Interface edits in a minibinder against terminase

The target was a terminase, or possibly one domain of it. Its binding site was a helical surface where leucines and a phenylalanine lay among threonines and charged side chains, many of them glutamates.

Target sequence: MAVPSAKVLREYLGEDYEESDEELIKLYVETHQFYRRLQKEVKSSKLMYEYTNKAGATNMVKNPLSIELTKTVQTLNNLLKSLGLTPSQRKKLNQGNGSGEDDDDFDDF

Starting minibinder, 73 residues: SKMEIARRMKRRIVNAAFLAKRDPREARRIVDELGRELEALRRNGLVEEEDYQLLSQMLYLATRMVSFEEAAQ

Structure prediction before any mutation:
Amino acid sequence: MAVPSAKVLREYLGEDYEESDEELIKLYVETHQFYRRLQKEVKSSKLMYEYTNKAGATNMVKNPLSIELTKTVQTLNNLLKSLGLTPSQRKKLNQGNGSGEDDDDFDDF
Amino acid sequence: SKMEIARRMKRRIVNAAFLAKRDPREARRIVDELGRELEALRRNGLVEEEDYQLLSQMLYLATRMVSFEEAAQ
Repeated sequence: MAVPSAKVLREYLGEDYEESDEELIKLYVETHQFYRRLQKEVKSSKLMYEYTNKAGATNMVKNPLSIELTKTVQTLNNLLKSLGLTPSQRKKLNQGNGSGEDDDDFDDF
Repeated sequence: SKMEIARRMKRRIVNAAFLAKRDPREARRIVDELGRELEALRRNGLVEEEDYQLLSQMLYLATRMVSFEEAAQ
């Protein structure tokens, strides 16, 4: 079992690292694993389902797993903010999470 | 101290989150107990408001992990 996210988080904190950060670091790693499980389950299911009420009207509703996935992405970002990581560091860590926030544009070309 | 109480609560919440995959029933009991304890700590002024808000978010997350694992079992 790899633990690369915890090591990276400690490295980003550097001199700002405190042992009291360990609980948040551990929770981030566990939440990231939870996110991956949710992502896998969402990929294997529909994002929207038809729901037909008792009156016969049919509507599209969001998959509850998709809702949980969105909440978990927000939680991962909030944990990084609570650790005091910079926006640049958070963006680097979030590249694999699907958050989609990107402060760096192509203007560096 | 209030700071050590908050740190101990963080540790207990993290342990419950780790337990959710292996033993979701026991993890459920733990997060429910932690919820009652957190509210008691707030009522008695034993945690700072900033710590209460963070602890509440952490506990909510752990509880969602437990709920997911219960449904997956």

All structures and outcomes here came from computation, not experiment. In the starting model, binder helix 1 ran along target Ser20, Glu23, Lys26 and Glu30. Binder helix 3 covered the more hydrophobic stretch from target Leu24 to Leu38 and formed salt bridges with target Arg37 and Glu68. Each candidate was made from the best design so far, the incumbent, and compared with it. Edits always refer to binder positions.

Candidate 1. The variant with V14R and M65Y was predicted to bind less tightly than the incumbent. Binder Val14 in helix 1 had rested against target Glu23 and Lys26, and binder Met65 in helix 3 against target Glu30, Thr31 and Phe34. The variant could not be placed reliably. Larger side chains may have crowded these sites, but neither edit could be blamed alone, and both were dropped.

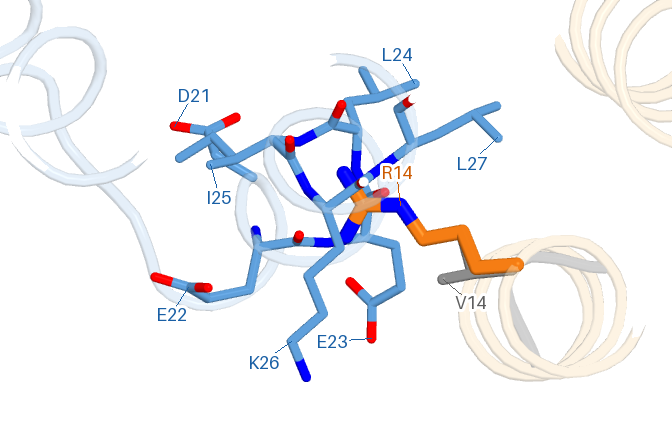
V14R overlaid on the earlier pose near target Glu23, Lys26 and Leu27, with the old side chain gray, the new one orange and target residues blue. The close-ups each come from a single predicted structure, whose polar contacts are dashed; a bond that most other predictions lack is treated as absent in the text.

Candidate 2. Y60V was compared with the incumbent, and its predicted binding was judged worse. Binder Tyr60 in helix 3 had only grazed target Lys71, and the valine variant had no dependable pose, so the contacts did not explain the loss. The tyrosine stayed.

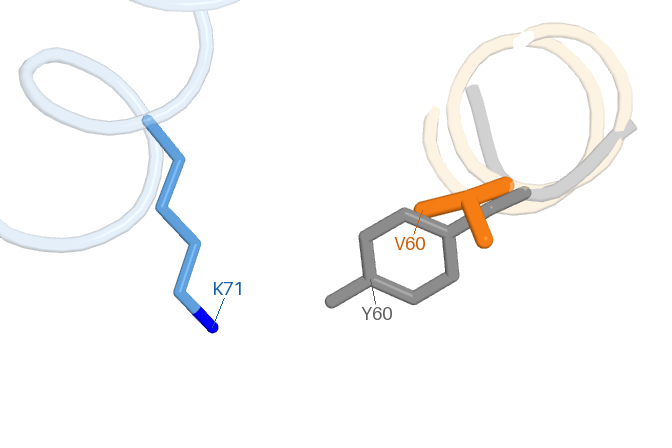
Y60V overlaid on the earlier pose beside target Lys71.

Candidate 3. The F68R variant was expected to associate less readily than the incumbent. Binder Phe68 in helix 3 had nestled among target Phe34, Arg37, Leu38 and Leu65. No trustworthy pose emerged for arginine, whose positive charge probably suited neither the hydrophobic patch nor target Arg37. The edit was discarded.

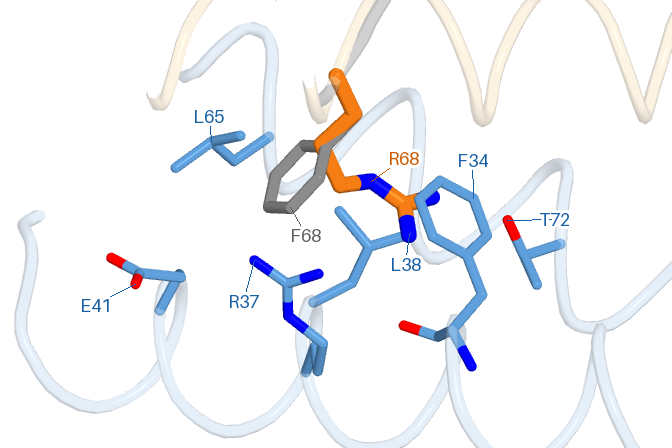
F68R overlaid on the earlier pose among target Phe34, Arg37, Leu38 and Leu65.

Candidate 4. E69A appeared detrimental to modelled binding. Binder Glu69 in helix 3 had formed a salt bridge with target Arg37, which alanine could not make, and the variant's placement was uncertain. Losing a long polar side chain beside a charged target residue may have been the cost. The glutamate remained.

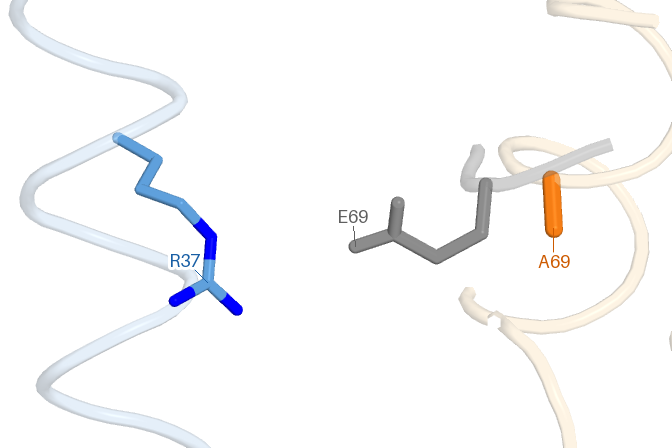
E69A beside target Arg37.

Candidate 5. With R64Q present, the binder's hold was predicted to stay about the same. Binder Arg64 in helix 3 had made a salt bridge to target Glu68, hydrogen-bonded to that residue's backbone and to target Thr72, and leaned on target Lys71. Glutamine instead lay against target Phe34, while binder Tyr60 gained a hydrogen bond to target Glu68. The new contacts may have offset the old, and the incumbent stood.

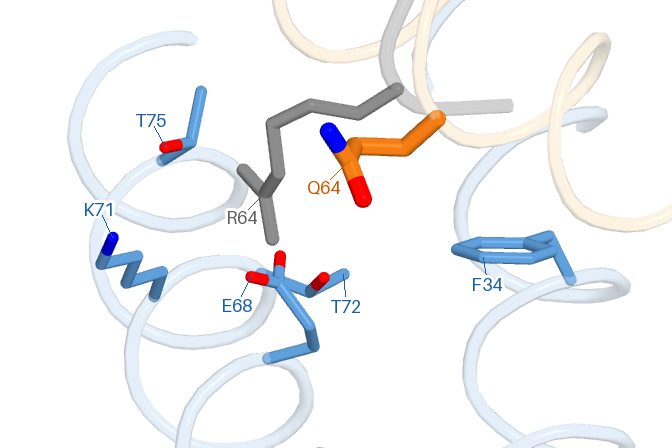
R64Q with target Phe34, Glu68, Lys71 and Thr72.

Candidate 6. The V14Q complex was computed to be less tight than the incumbent's. Binder Val14 had fitted against target Glu23 and Lys26, and no reliable arrangement was found with glutamine. As arginine had in the first candidate, this edit put a longer, polar group where a compact nonpolar one seemed to suit the carbon stems of those target side chains. Valine was retained.

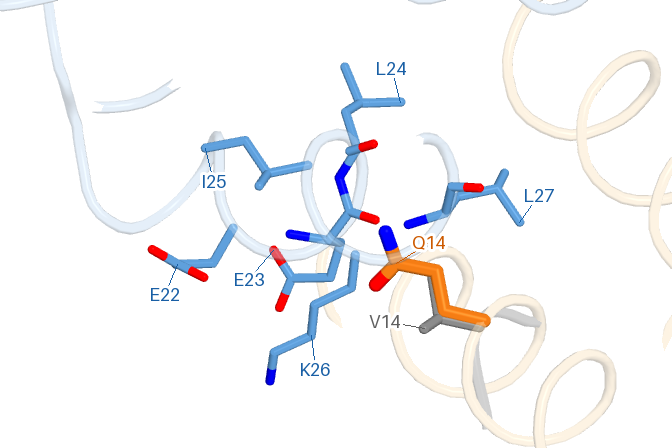
V14Q overlaid on the earlier pose near target Glu23, Lys26 and Leu27.

Candidate 7. Set against the incumbent, R64D was judged worse in predicted binding. It removed the arginine that had engaged target Glu68, Lys71 and Thr72, and left the pose unresolved. Unlike the tolerated glutamine, aspartate was short and negative, so it plausibly lacked reach and was repelled by target Glu68. It was not kept.

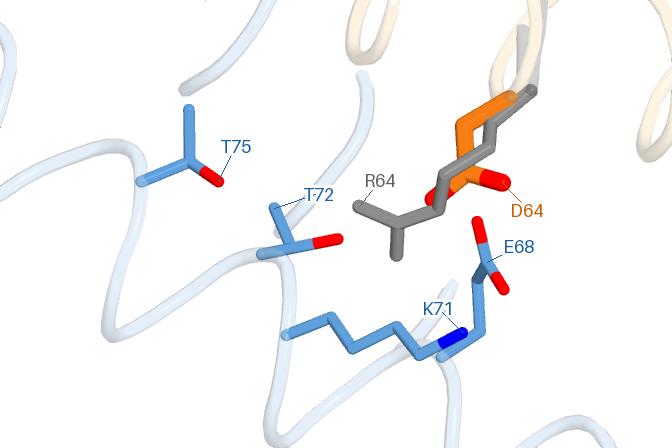
R64D with target Glu68, Lys71, Thr72 and Thr75.

Candidate 8. The F68Y variant was predicted to associate more readily than the incumbent. The ring still lay against target Phe34 and Leu38, gave up contact with target Arg37 and Leu65, and gained a hydrogen bond to target Glu41. Binder Tyr60 also came to rest on target Thr75. Tyrosine apparently preserved the aromatic packing while its hydroxyl reached a polar partner at the rim of the patch. This variant became the incumbent.

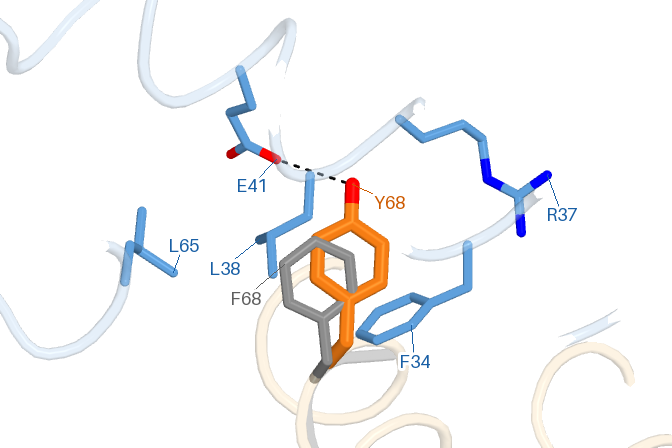
F68Y among target Phe34, Arg37, Leu38, Glu41 and Leu65.

Candidate 9. K10H with F18Y appeared highly detrimental to modelled binding. In helix 1, binder Lys10 had touched target Glu23, and binder Phe18 had touched target Glu30. The variant gave no credible pose. Histidine would have removed most of a positive charge near an acidic residue, and tyrosine would have extended an already large ring, but their effects could not be separated. Both were dropped.

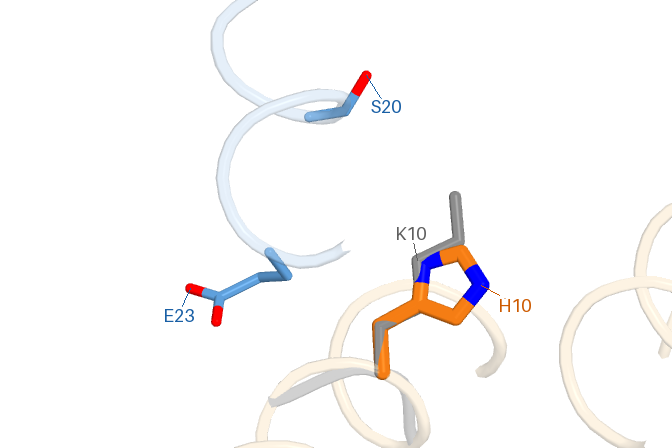
K10H overlaid on the earlier pose near target Ser20 and Glu23.

Candidate 10. With A17L in place, the binder's hold was expected to loosen greatly. Binder Ala17 in helix 1 had made only glancing contact with target Leu27, and the leucine variant could not be positioned with confidence. That light contact may have concealed a space too small for a bigger side chain. Alanine stayed.

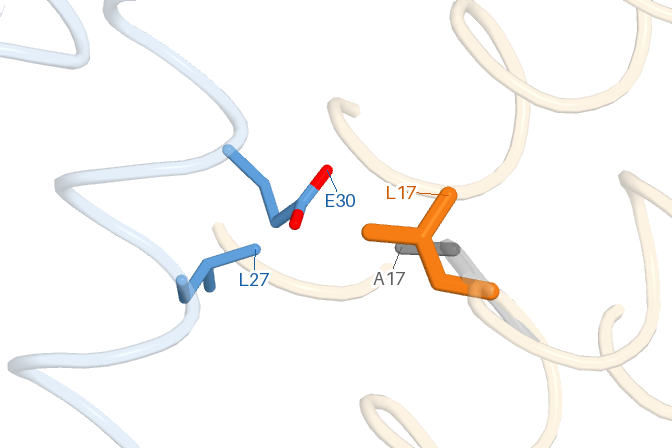
A17L near target Leu27 and Glu30.

Candidate 11. The Y68K variant was predicted to bind far less tightly than the incumbent. Binder Tyr68 had covered target Phe34 and Leu38 and hydrogen-bonded to target Glu41. Lysine could in principle have paired with that glutamate, but no convincing pose was found. Together with the arginine result, this suggested that the patch preferred a ring to a flexible, charged chain. The edit was rejected.

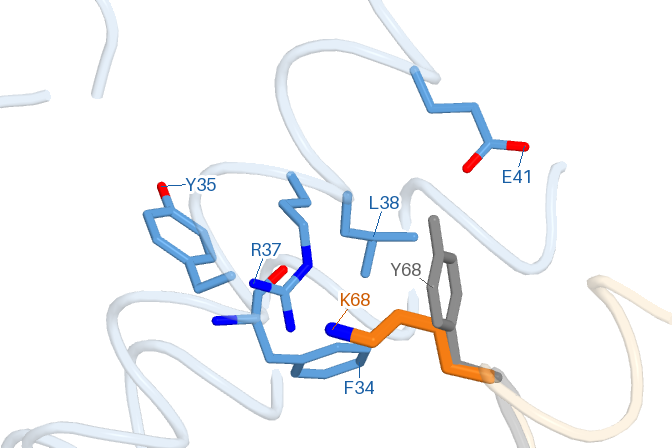
Y68K overlaid on the earlier pose among target Phe34, Arg37, Leu38 and Glu41.

Candidate 12. F18I was weighed against the incumbent, and its predicted binding was judged far better. Isoleucine rested on target Glu30, as phenylalanine had. Further along helix 1, binder Arg7 gained contact with target Glu19 and Glu23 and a hydrogen bond to the Glu19 backbone. In helix 3, binder Gln57, Tyr60 and Leu61 lost contact with target Asn78, Thr75 and Leu79, respectively. The smaller side chain may have let helix 1 seat more closely. F18I was carried forward.

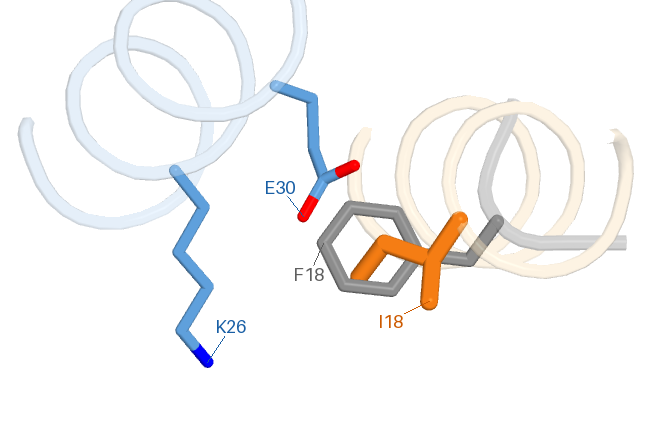
F18I beside target Lys26 and Glu30.

Candidate 13. The R64S variant was computed to associate much less readily than the incumbent. Binder Arg64 had held a salt bridge to target Glu68 and hydrogen bonds to target Thr72, Thr75 and the Phe109 backbone, despite the like charge of target Lys71 nearby. Serine touched target Phe34 and hydrogen-bonded to target Glu68. Binder Leu61 and Tyr68 gained packing, but binder Arg7 lost its newly acquired contacts. Serine was probably too short to span this polar cluster, and arginine was kept.

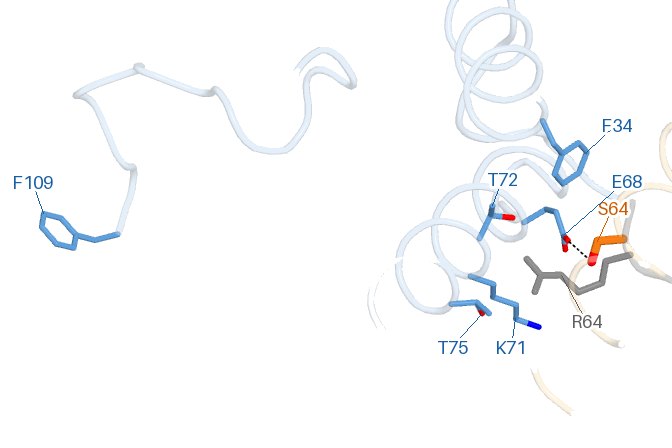
R64S with target Phe34, Glu68, Lys71, Thr72, Thr75 and Phe109.

Candidate 14. E26R with L61Q appeared beneficial to predicted binding. Binder position 26, in helix 2, had no lasting target contact before or after. Binder Leu61 in helix 3 had lain against target Leu27, Thr31, Thr75 and Phe109; glutamine kept both threonines and hydrogen-bonded to Thr75. Binder Arg64 regained its bond to the target Glu68 backbone, lost the one to target Thr75, and no longer held its charge close to target Lys71. Binder Gln57 lost contact with target Phe109. Glutamine plausibly suited the partly polar threonine surface, though neither edit was tested alone. Both entered the incumbent.

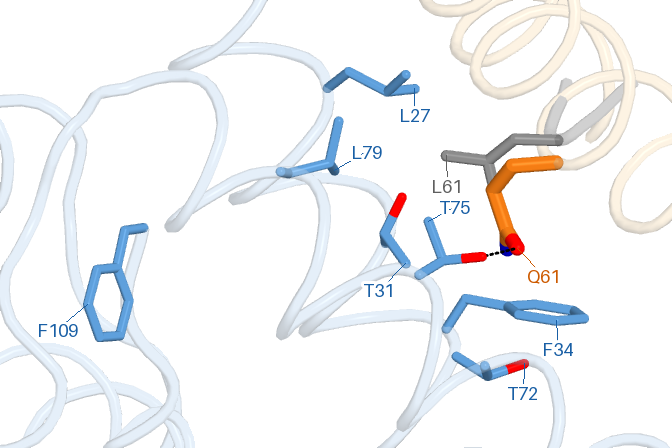
L61Q among target Leu27, Thr31, Thr75 and Phe109.

Candidate 15. With Q57K and Y60A together, the binder's hold was predicted to loosen sharply. In helix 3, binder Gln57 had just brushed target Asn78, while binder Tyr60 had hydrogen-bonded to target Lys71. The variant's pose was indeterminate. Losing the tyrosine, whose replacement had also fared poorly earlier, may have contributed, as may the added charge. Neither edit was kept.

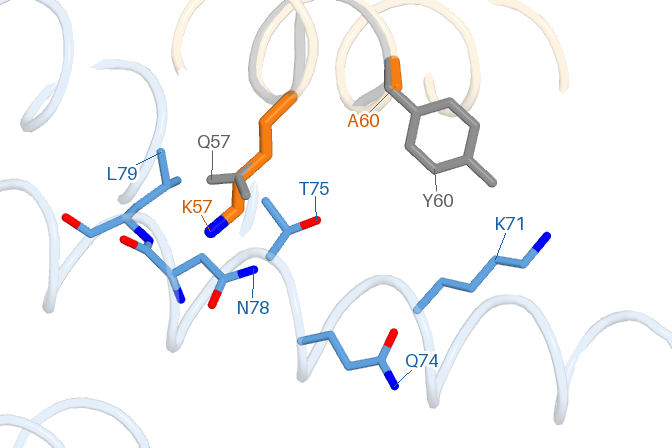
Q57K and Y60A overlaid on the earlier pose near target Lys71, Thr75 and Asn78.

Candidate 16. The complex carrying L54D and Y68F was modelled as about as tight as the incumbent's. In helix 3, binder position 54 exchanged packing against target Leu24 for a hydrogen bond to target Ser82. Binder Phe68 kept target Phe34 and Leu38 and touched target Arg37, but lost target Glu41. Binder Met58 reached target Glu23, and binder Tyr60 lost its bond to target Lys71. Gains and losses may have cancelled, and the incumbent was unchanged.

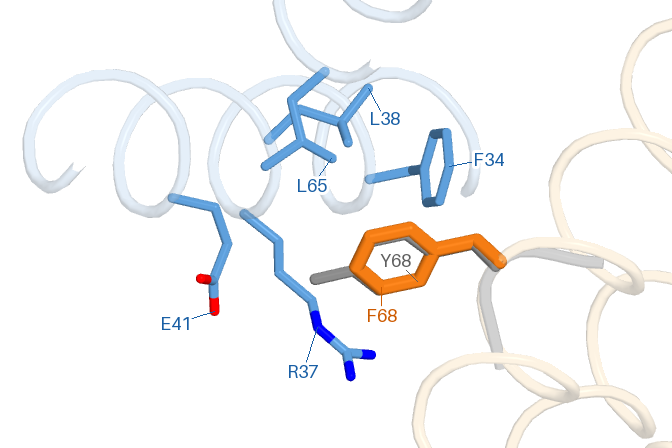
Y68F among target Phe34, Arg37, Leu38 and Glu41.

Candidate 17. Compared with the incumbent, E69Q was judged roughly equivalent in predicted binding. The salt bridge to target Arg37 disappeared and glutamine found no stable partner, but binder Tyr68 now leaned on that arginine. The bridge thus seemed dispensable here. Alanine's earlier loss might have reflected its small, nonpolar side chain or the different design around it. The edit was not adopted.

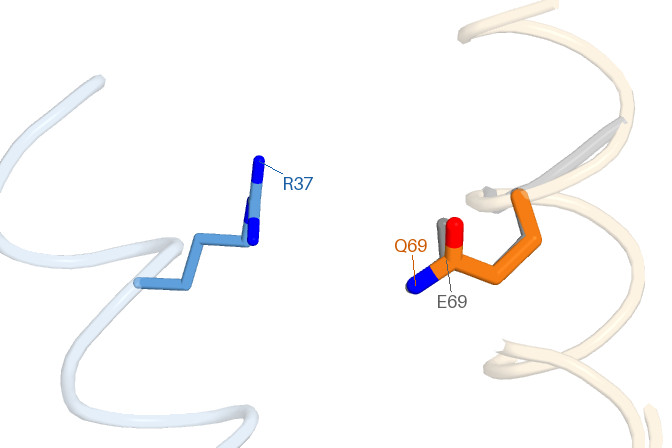
E69Q beside target Arg37.

Candidate 18. The variant with R7K and L54Q was expected to associate about as readily as the incumbent. Binder Arg7 had contacted target Glu19, Ser20 and Glu23, with a backbone hydrogen bond and a salt bridge, whereas lysine made no persistent contact. Binder Gln54 lay against target Leu24, as leucine had. The contacts did not explain why so little changed overall. The incumbent was retained.

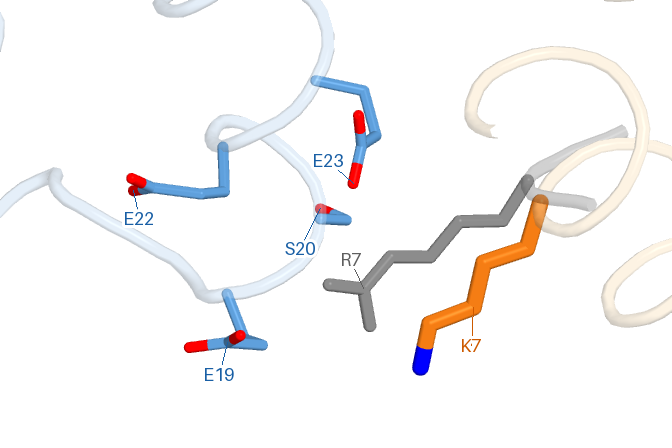
R7K near target Glu19, Ser20, Glu22 and Glu23.

The best design overall was candidate 14, which carried F18I, E26R, L61Q and F68Y and was predicted to bind far better than the starting design.

Final sequence: SKMEIARRMKRRIVNAAILAKRDPRRARRIVDELGRELEALRRNGLVEEEDYQLLSQMLYQATRMVSYEEAAQ

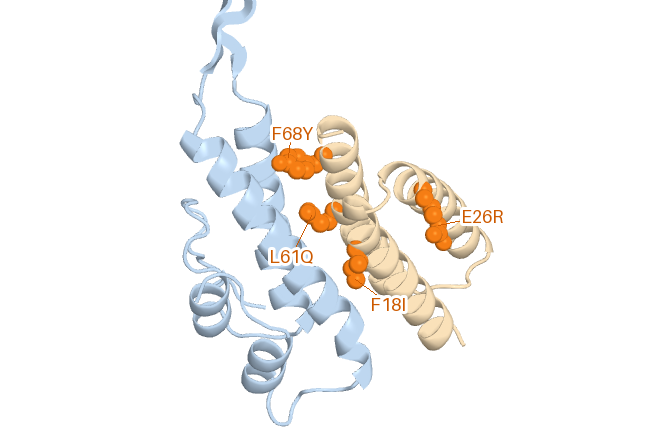
The whole final complex, with the target pale blue, the binder pale orange and the side chains that differ from the start as orange spheres.

On binder helix 3, the predictions favored an aromatic ring at position 68 against target Phe34 and Leu38, preferably a tyrosine that also reached target Glu41. At binder position 64 they favored a long polar side chain: arginine linked target Glu68 and Thr72, and glutamine matched it in the starting design. Binder Gln61 fitted target Thr31 and Thr75, although its benefit was seen only alongside E26R. Binder Tyr60 was best left beside target Lys71. Binder Met58 and Met65 supplied nonpolar packing, but neither was edited alone.

On binder helix 1, the predictions favored modest nonpolar side chains: Val14 against target Glu23 and Lys26, Ala17 near target Leu27 and, most clearly, isoleucine over phenylalanine at position 18 against target Glu30. Binder positions 7 and 54 tolerated polar replacements within paired edits, and position 69 accepted glutamine, so a modelled salt bridge was not always essential. The binder changes that the predictions disfavored were longer side chains at 14 and 17, short ones at 60 and 64, alanine at 69, and a positively charged chain in place of the ring at 68.